Binder variants against a MerR-type helix-turn-helix protein

The target is an HTH merR-type domain-containing protein from Actinomycetes, with this sequence: MSVTGPSLDVTDPARELPRHSIGAAARHCGLSQDTLRWYERIGLLAHIGRDNTGKRRFSDRDLDWLTLITRLRTTGMTVADMIRYAELVRAGASTIPERLAMFRKTRADVLERIAELEQTVAVLDHKISIYEQQTLSDAVRSTDNAAS

The starting design is an 84-residue minibinder: SDDDDNDAKVDRIQDRVFDFFRREVPGISEFEAQELLFDFFPFVRRRGGGDEELDDIVDRTGGTEEEFLEAVLEIAREFLRALR

This is the structural model for those sequences.
């Protein structure tokens, strides 16, 4: 028995079905509903379906896109970069080289911030060491520096 | 449906807040003002204990759209002060 009939994974139309409320979508990606509304207004989200009462209904594909966008925002991508990326995706496979370059830059920027944070940790370690040594030195000084 | 389009009210208020940021921050670009909005929306939620959206503020105030706008702009002014 095979439940792997026609390839639903390749072009599964159910993933385009408008299903999730804006509240559910917001909870899914950890964003506010206001943010999702504005994302649609500025073209970062396209083709959000509506139900019979005019309310937004997000497909599974929309949620996957939101997950990606949310992660890219945390890397420090600007709104301009994100809108540009969305435009490149909609334009099709010919833009893949520019998308790759954009992600390589983003990755390099993230690595630079990691290095900066590592240097901050080193500063903190140094400060902690100084204060630990000060505490020990004060104790030694109080009890006996040269006479013991 | 009979609630007459809270989404449309919120959309208009978001436009008004966007315009407010563009007026209040000299020389700000359109994209920079959008960045402020993206920081402003979570700021609103934090003030409301983590659950409040502009939609909820509409429901809570119960007044005219201008009264709702003034409540939201007061939060927006607070937000700009907190950025400094």
């Amino acid at each position: 028995m095979s439940v792997t009939g026609p390839s639903l994974d390749v072009t599964d139309p159910a993933r385009e079905l408008p299903r999730h409320s804006i509240g559910a979508a917001a909870r899914h990606c950890g964003l506010s509903q206001d943010t999702l509304r504005w994302y649609e207004r500025i073209g970062l989200l396209a083709h959000i379906g509506r139900d019979n009462t005019g309310k937004r209904r997000f497909s599974d594909r929309d949620l996957d896109w939101l997950t990606l966008i949310t992660r890219l925002r945390t890397t420090g991508m600007t709104v301009a970069d994100m809108i540009r990326y969305a435009e490149l995706v909609r334009a099709g496979a010919s833009t893949i080289p520019e998308r790759l370059a954009m992600f390589r830059k983003t990755r390099a920027d993230v690595l630079e911030r990691i290095a900066e944070l590592e240097q901050t940790v080193a500063v903190l370690d140094h400060k902690i060491s100084i204060y630990e040594q000060q505490t020990l030195s004060d104790a030694v000084r109080s009890t006996d520096n040269a006479a013991s | 449906s009979d609630d007459d389009d809270n989404d449309a009210k919120v959309d208009r208020i978001q436009d008004r807040v966007f315009d407010f940021f563009r007026r209040e921050v000299p020389g700000i670009s359109e994209f920079e003002a959008q960045e402020l909005l993206f920081d402003f929306f979570p700021f609103v939620r934090r003030r409301g204990g983590g659950d409040e959206e502009l939609d909820d503020i509409v429901d809570r105030t119960g007044g005219t759209e201008e009264e709702f706008l003034e409540a939201v702009l007061e939060i927006a002014r607070e937000f700009l002060r907190a950025l400094r």

The site on the target has a hydrophobic patch made of Trp38, Tyr39, Ile42, Val79, Ala80 and Ile83. Around it lie several arginines and the polar stretch from Ser32 to Thr35. All structures and outcomes here are computed, so the rankings reflect predicted interfaces and not measured affinities. Each mutant is made from the baseline, the best design so far, and is compared with it. Its edits carry forward only if it becomes the new baseline.

The first mutant combines E35V and F41N in binder helix 2. Glu35 forms a salt bridge with target Arg73 and a hydrogen bond to the Val79 backbone, while Phe41 rests on target Asp34, Thr35 and Trp38. The mutant scores below the baseline. No reliable pose emerges, but losing either the charge pair or the aromatic cover could be responsible.

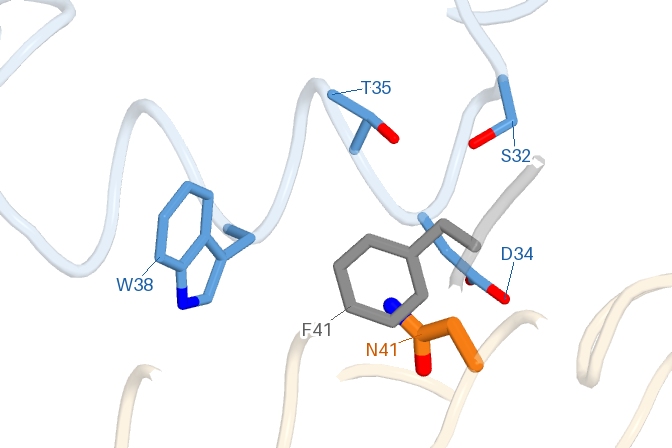
F41N near target Ser32, Asp34, Thr35 and Trp38, with the old side chain gray, the new one orange and target residues blue. The close-ups each come from a single predicted structure, whose polar contacts are dashed; the discussion ignores those that don't recur across predictions.

R45E and E53L alter Arg45 in helix 2, which touches target Ser32, and the loop residue Glu53, which lies against target Ser32 and Gln33 and hydrogen-bonds to the latter's backbone. Binding is predicted to weaken sharply. The binder cannot be placed with confidence. Leucine has no side-chain oxygen to accept that bond, though the charge reversal at 45 may also matter.

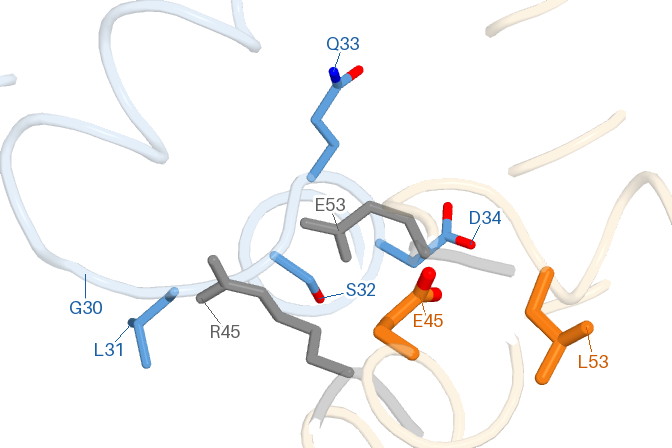
R45E and E53L beside target Ser32, Gln33 and Asp34.

In helix 2, F31D and Q34I replace residues that touch target Ala80 and Val79, respectively. This mutant scores far above the baseline and takes its place. Ile34 packs against target Ile42 and its backbone hydrogen-bonds to Trp38, while Asp31 only grazes Ala80. Binder Glu53 also gains a bond to the target Asp34 backbone. A nonpolar residue at 34 plausibly suits the hydrophobic patch, although neither edit is tested alone.

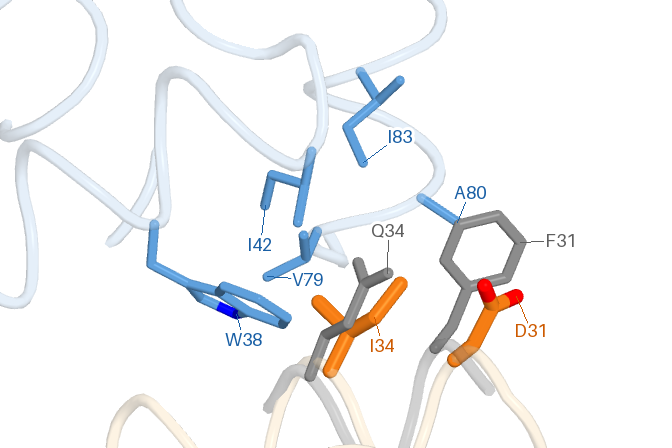
Q34I and F31D with target Trp38, Ile42, Val79, Ala80 and Ile83.

D4L changes a loop aspartate that skims target Thr53, Gly54 and Lys55, and R45N shortens the side chain lying on target Ser32. The pair is predicted to be deleterious. Neither new residue keeps a steady contact, so asparagine may simply lack the reach of arginine.

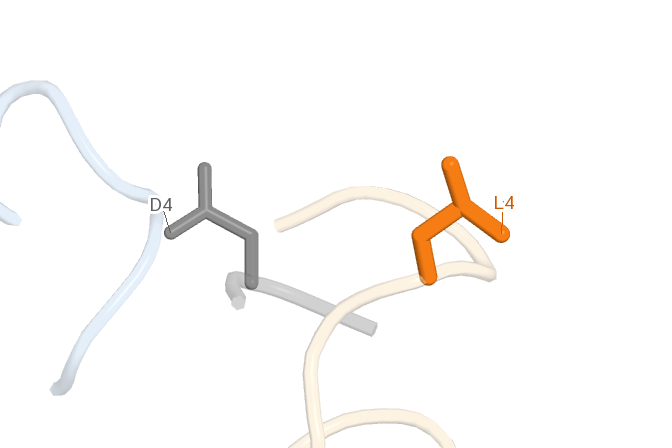
D4L, with the old binder laid onto the new pose and no target residue near enough to draw.

Next come Q14F and E53P. Gln14, in helix 1, touches target Trp38 and hydrogen-bonds to the Asp34 backbone, and Glu53 bonds to the backbone of target Gln33 and Asp34. The mutant scores far below the baseline. Phe14 still meets Trp38 and Pro53 meets target Ser32, but neither side chain can make those bonds, which may be why the pose shifts. The binder's N-terminal end gains contacts, while its Asp11 loses target Arg56 and its Phe18 leaves Trp38.

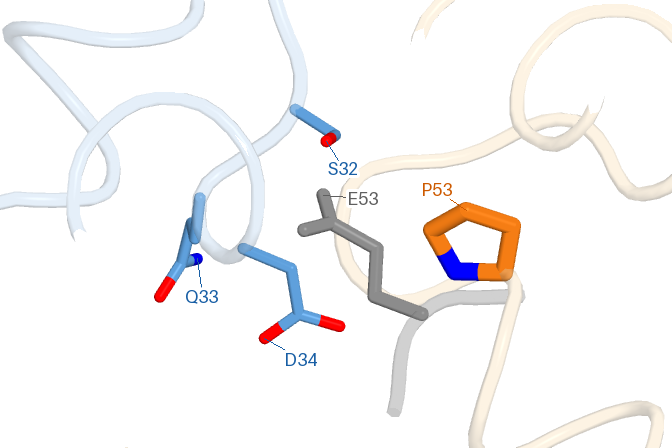
E53P next to target Ser32, Gln33 and Asp34.

D31F restores phenylalanine where aspartate barely reaches target Ala80, and L37M swaps a helix 2 residue lying on target Trp38. Together they are predicted to boost binding, and both enter the baseline. Phe31 covers target Ala80 and Ile83, and Met37 stays on Trp38. Binder Ile34 adds packing with target Val79, as does Glu53 with target Asp34. Fuller burial of the hydrophobic patch is a likely reason.

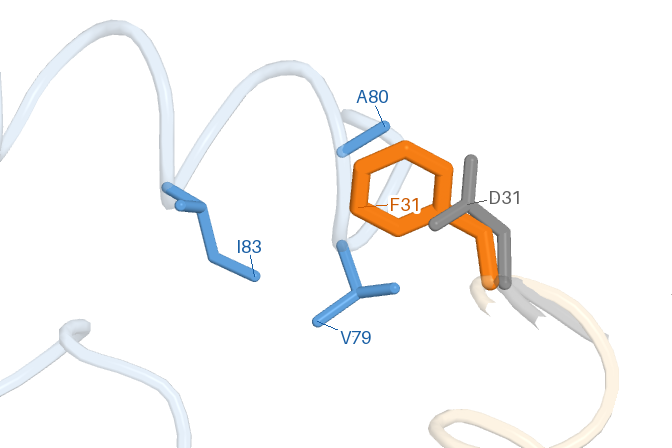
D31F with target Val79, Ala80 and Ile83.

V10A trims a helix 1 residue that leans on target Arg37, and E53D shortens the glutamate bonded to the backbone of target Gln33 and Asp34. These edits are predicted to diminish binding. Ala10 still touches Arg37. Asp53 loses the hydrogen bonds yet stays close to the negative Asp34, so it probably suffers the repulsion without the compensation.

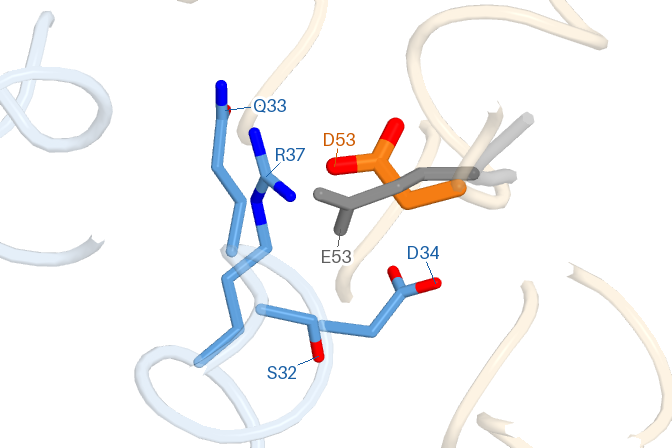
E53D among target Ser32, Gln33, Asp34 and Arg37.

Another mutant pairs E53D, at the same backbone contact, with I34R, which replaces the isoleucine set against target Ile42 and Val79. It scores far below the baseline. The modelled pose is too uncertain to give contacts, but a charge on the hydrophobic patch may add to the cost of shortening Glu53.

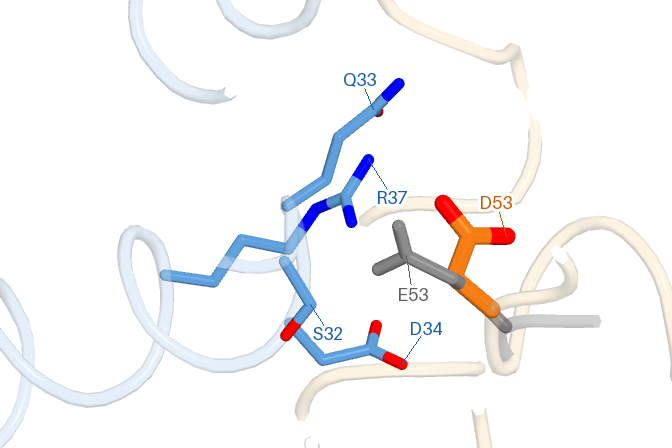
The E53D edit of this pair, with target Ser32, Gln33, Asp34 and Arg37.

D11E and D15E lengthen two helix 1 acids that pair with target Arg56 and Arg41, respectively. The change is predicted to weaken binding. Both salt bridges survive, and Glu11 adds one with target Arg50, but it also approaches target Glu40. That repulsion, or the greater flexibility of glutamate, may outweigh the gain.

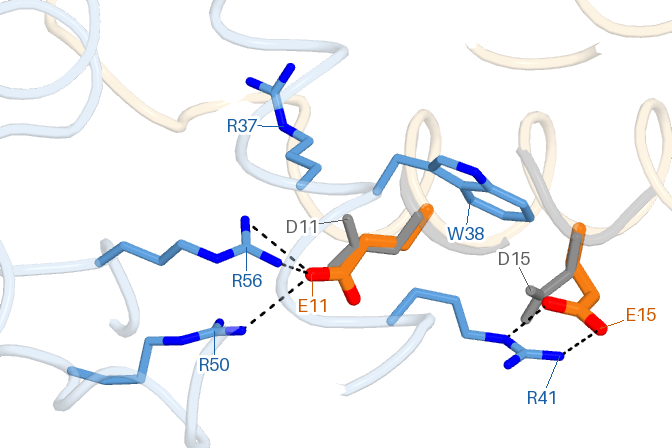
D11E and D15E with target Arg37, Trp38, Arg41, Arg50 and Arg56.

F38Q and E53L affect different parts of the site. Binder Phe38, in helix 2, nestles among target Thr35, Trp38, Tyr39, Ile42, Arg73 and Val79, while Glu53 holds the polar stretch. The combination is predicted to be strongly deleterious. It yields no dependable pose. Glutamine is presumably a poor match for a largely nonpolar pocket, but its effect cannot be separated from that of Leu53.

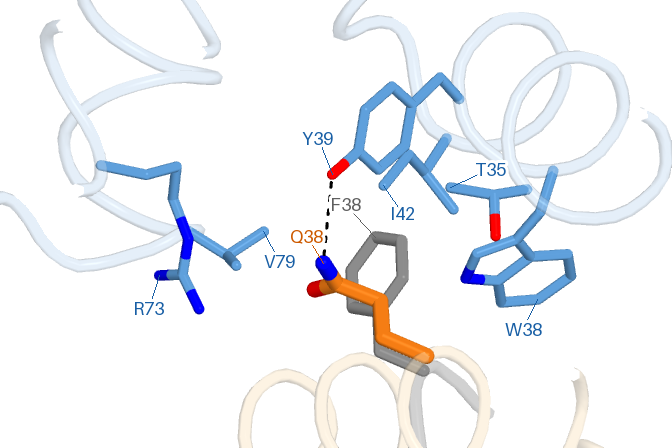
F38Q amid target Thr35, Trp38, Tyr39, Ile42, Arg73 and Val79.

D3N and L54E change a loop aspartate with no regular partner and a helix 3 leucine that rests on target Asp34 and bonds to it through its own backbone. This mutant scores below the baseline. Asn3 now touches target Lys55, and the backbone of Glu54 bonds to target Gln33 instead. Binder Arg45 and Glu53 both leave target Ser32, Glu53 loses its bond to Gln33, and binder Asp56 comes close to target Asp34. An extra acid may unsettle the fit around that negative residue.

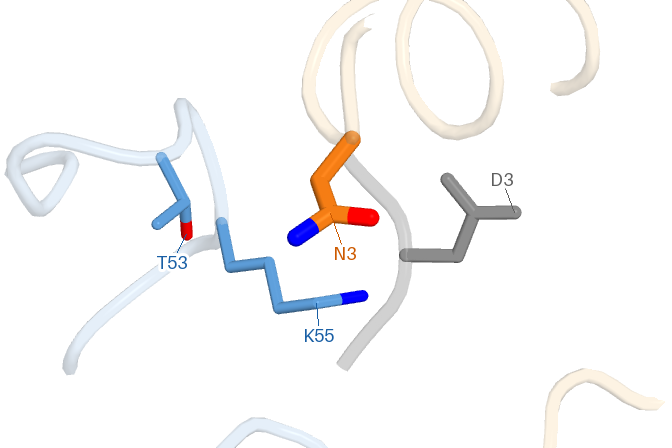
D3N near target Thr53 and Lys55.

I34Y, F38L and F68Q come together. Ile34 touches target Ile42 and Val79, Phe38 occupies the pocket around target Trp38 and Tyr39, and Phe68 in helix 4 has no lasting target contact. The mutant scores above the baseline, and all three edits are kept. Tyr34 retains the backbone hydrogen bond and spreads over target Trp38, Ile42, Val79 and Ile83. Leu38 touches only target Trp38 and Tyr39, and Gln68 stays off the interface. A larger residue at 34 may complement a smaller one at 38.

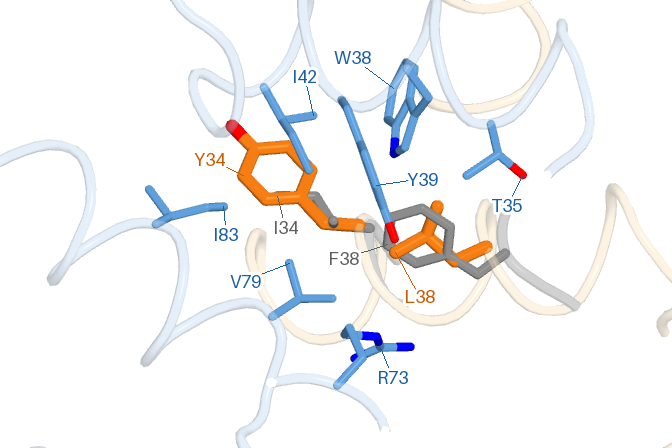
F38L and I34Y with target Trp38, Tyr39, Ile42, Val79 and Ile83.

L38W enlarges the leucine on target Trp38 and Tyr39, and F41L replaces the ring over target Asp34, Thr35 and Trp38. The edits are predicted to diminish binding greatly. Binder Trp38 keeps target Tyr39 and reaches Leu44, Arg73, Val79 and Met82, but leaves the target's Trp38, while Leu41 loses target Thr35. Helix 1 also gives up packing on target Arg37 and Arg41, so the redistributed bulk may disturb how the binder sits.

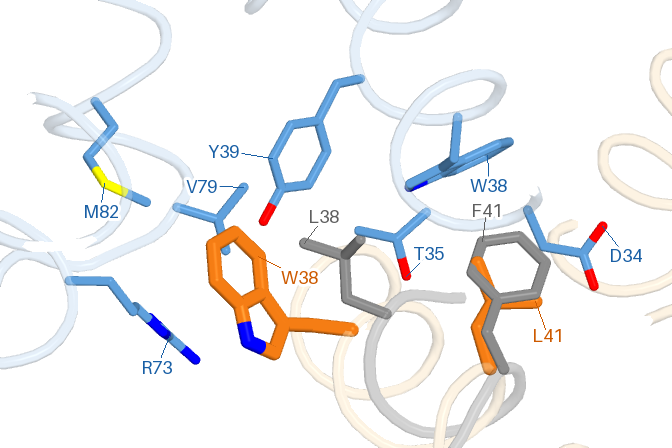
L38W and F41L with target Asp34, Thr35, Trp38, Tyr39, Arg73, Val79 and Met82.

F41Y, R45D and E53D all face the polar stretch, where Phe41 covers target Asp34 and Thr35, Arg45 meets target Ser32 and Glu53 bonds to the target backbone. The result scores far below the baseline. Tyr41 keeps the contacts of phenylalanine, but Asp45 has no stable partner and Asp53 retains only its closeness to the like charge of target Asp34. The two short acids seem the likelier cause.

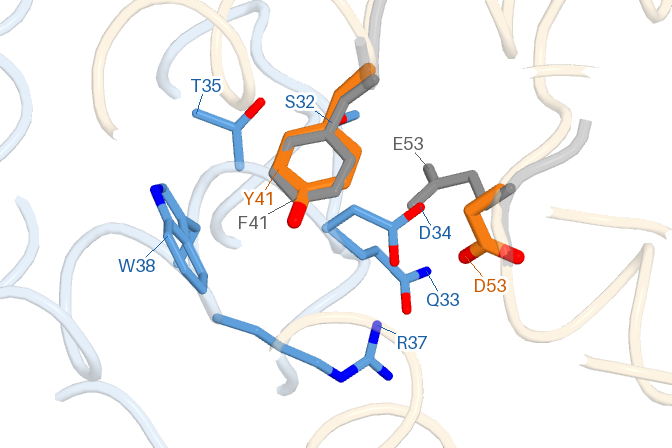
F41Y and E53D beside target Ser32, Gln33, Asp34, Thr35 and Trp38.

D5R and E53K reverse two loop charges, one paired with target Lys55 and the other bonded to the backbone of target Gln33 and Asp34. The pair is predicted to be roughly neutral and is not carried forward. Arg5 only brushes Lys55, and Lys53 lies on Gln33 without the hydrogen bonds. Their loss may be offset by relief from the repulsion with Asp34, or by new backbone bonds from binder Asp2 and Asp4 to target Gly23 and Lys55.

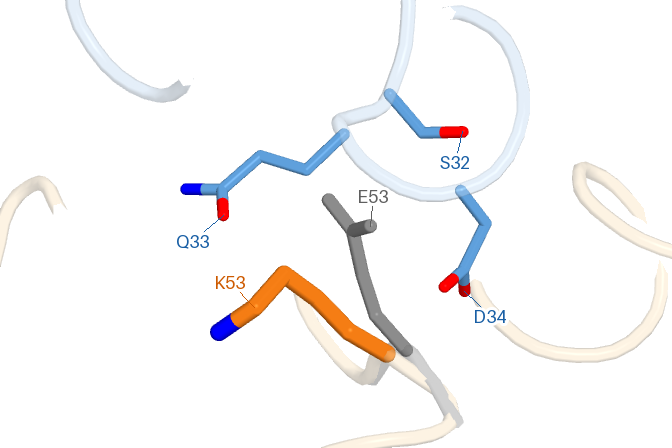
E53K with target Ser32, Gln33 and Asp34.

The next mutant carries D15N, Y34R and E35D. Asp15 pairs with target Arg41, Tyr34 spans the hydrophobic patch, and Glu35 engages target Arg73 and the Val79 backbone. Binding is predicted to weaken. Asn15 keeps a hydrogen bond in place of the salt bridge, Arg34 packs only against target Ile42, and Asp35 loses both polar links. Binder Phe31 also slips off target Ile83. Reduced charge pairing and thinner cover of the patch could both contribute.

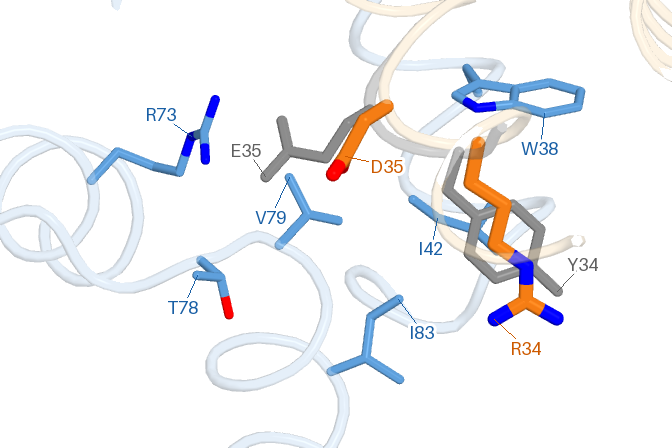
Y34R and E35D with target Trp38, Ile42, Arg73, Val79 and Ile83.

Q14R, M37F and E53L replace Gln14 and Met37, which both lie on target Trp38, and Glu53, which like Gln14 bonds to the backbone of the polar stretch. The mutant scores far below the baseline. Arg14 and Phe37 still meet Trp38, and Leu53 touches target Gln33 and Asp34, but the hydrogen bonds are gone. Binder Asp55 gains a salt bridge with target Arg37, while Asp7 and Asp11 lose theirs with target Arg56. Arg14 now lies against Arg37, and its positive charge may disrupt that network.

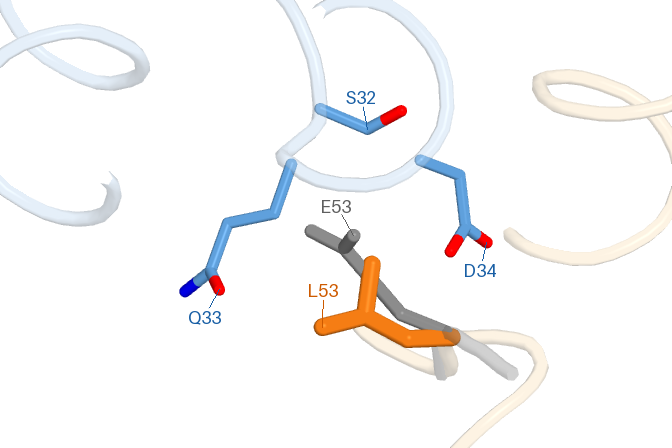
E53L next to target Ser32, Gln33 and Asp34.

F18Q, E35Y and M37F change two residues that flank target Trp38, Phe18 and Met37, along with the glutamate paired with target Arg73. They are predicted to be strongly deleterious. The placement is uncertain, so contacts cannot explain the result, though glutamine offers less nonpolar surface and tyrosine cannot form the salt bridge.

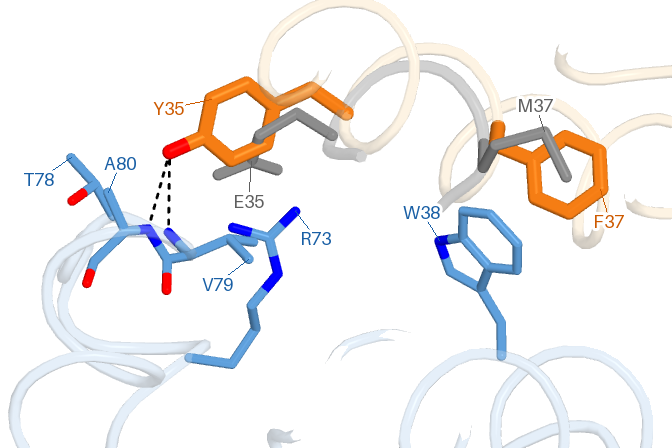
E35Y and M37F with target Trp38, Arg73, Thr78, Val79 and Ala80.

D3E, E35L and L38D are made together. In the baseline, Asp3 touches target Lys55 and pairs with Arg57, Glu35 holds target Arg73 and Val79, and Leu38 sits on target Trp38 and Tyr39. The edits are predicted to weaken binding substantially. Glu3 pairs with Lys55, Leu35 hardly reaches Val79, and Asp38 takes over the Arg73 salt bridge and bonds to Tyr39. These links apparently do not repay putting a charge in the pocket, and target Trp38 loses both the leucine and its hydrogen bond with binder Tyr34.

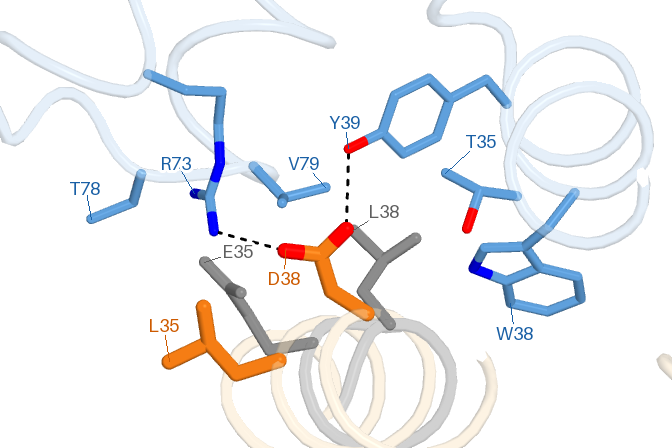
L38D and E35L among target Trp38, Tyr39, Arg73 and Val79.

The best design overall is the baseline formed by I34Y, F38L and F68Q. It scores far above the start and differs from it by Q34Y, L37M, F38L and F68Q. Its sequence is: SDDDDNDAKVDRIQDRVFDFFRREVPGISEFEAYELMLDFFPFVRRRGGGDEELDDIVDRTGGTEEEQLEAVLEIAREFLRALR

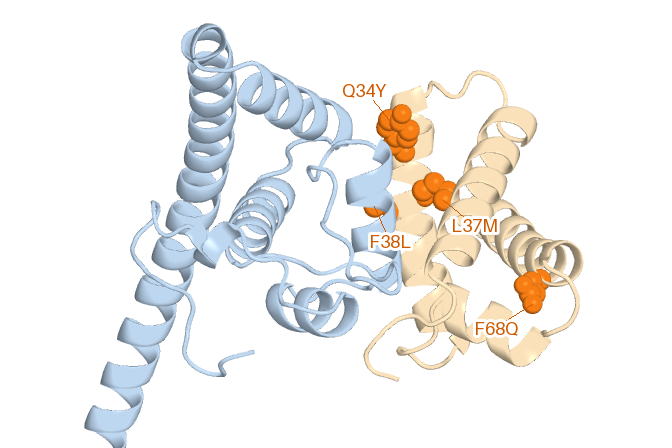
The final complex, with the target pale blue, the binder pale orange and the side chains that differ from the start as orange spheres.

Because every mutant combines edits, preferences at single positions are inferences. The predictions favor a binder that covers the hydrophobic patch with Phe31 and a large, mostly nonpolar residue such as tyrosine at 34, and that surrounds target Trp38 with Phe18, Met37, Leu38 and Phe41. Around this core they favor aspartates at 7, 11 and 15 facing the target's arginines, and a glutamate at 35 long enough to reach target Arg73 and the Val79 backbone. The polar stretch is well served by hydrogen bonds from binder Gln14 and Glu53, with Arg45 and Leu54 packed alongside.

The predictions disfavor arginine at binder position 34, polar or very bulky side chains at 38, loss of the glutamate at 35, and added acids at 45 or 54. At 53, lysine is tolerated in the one combination tried, but aspartate, leucine and proline appear only in mutants predicted to bind more weakly.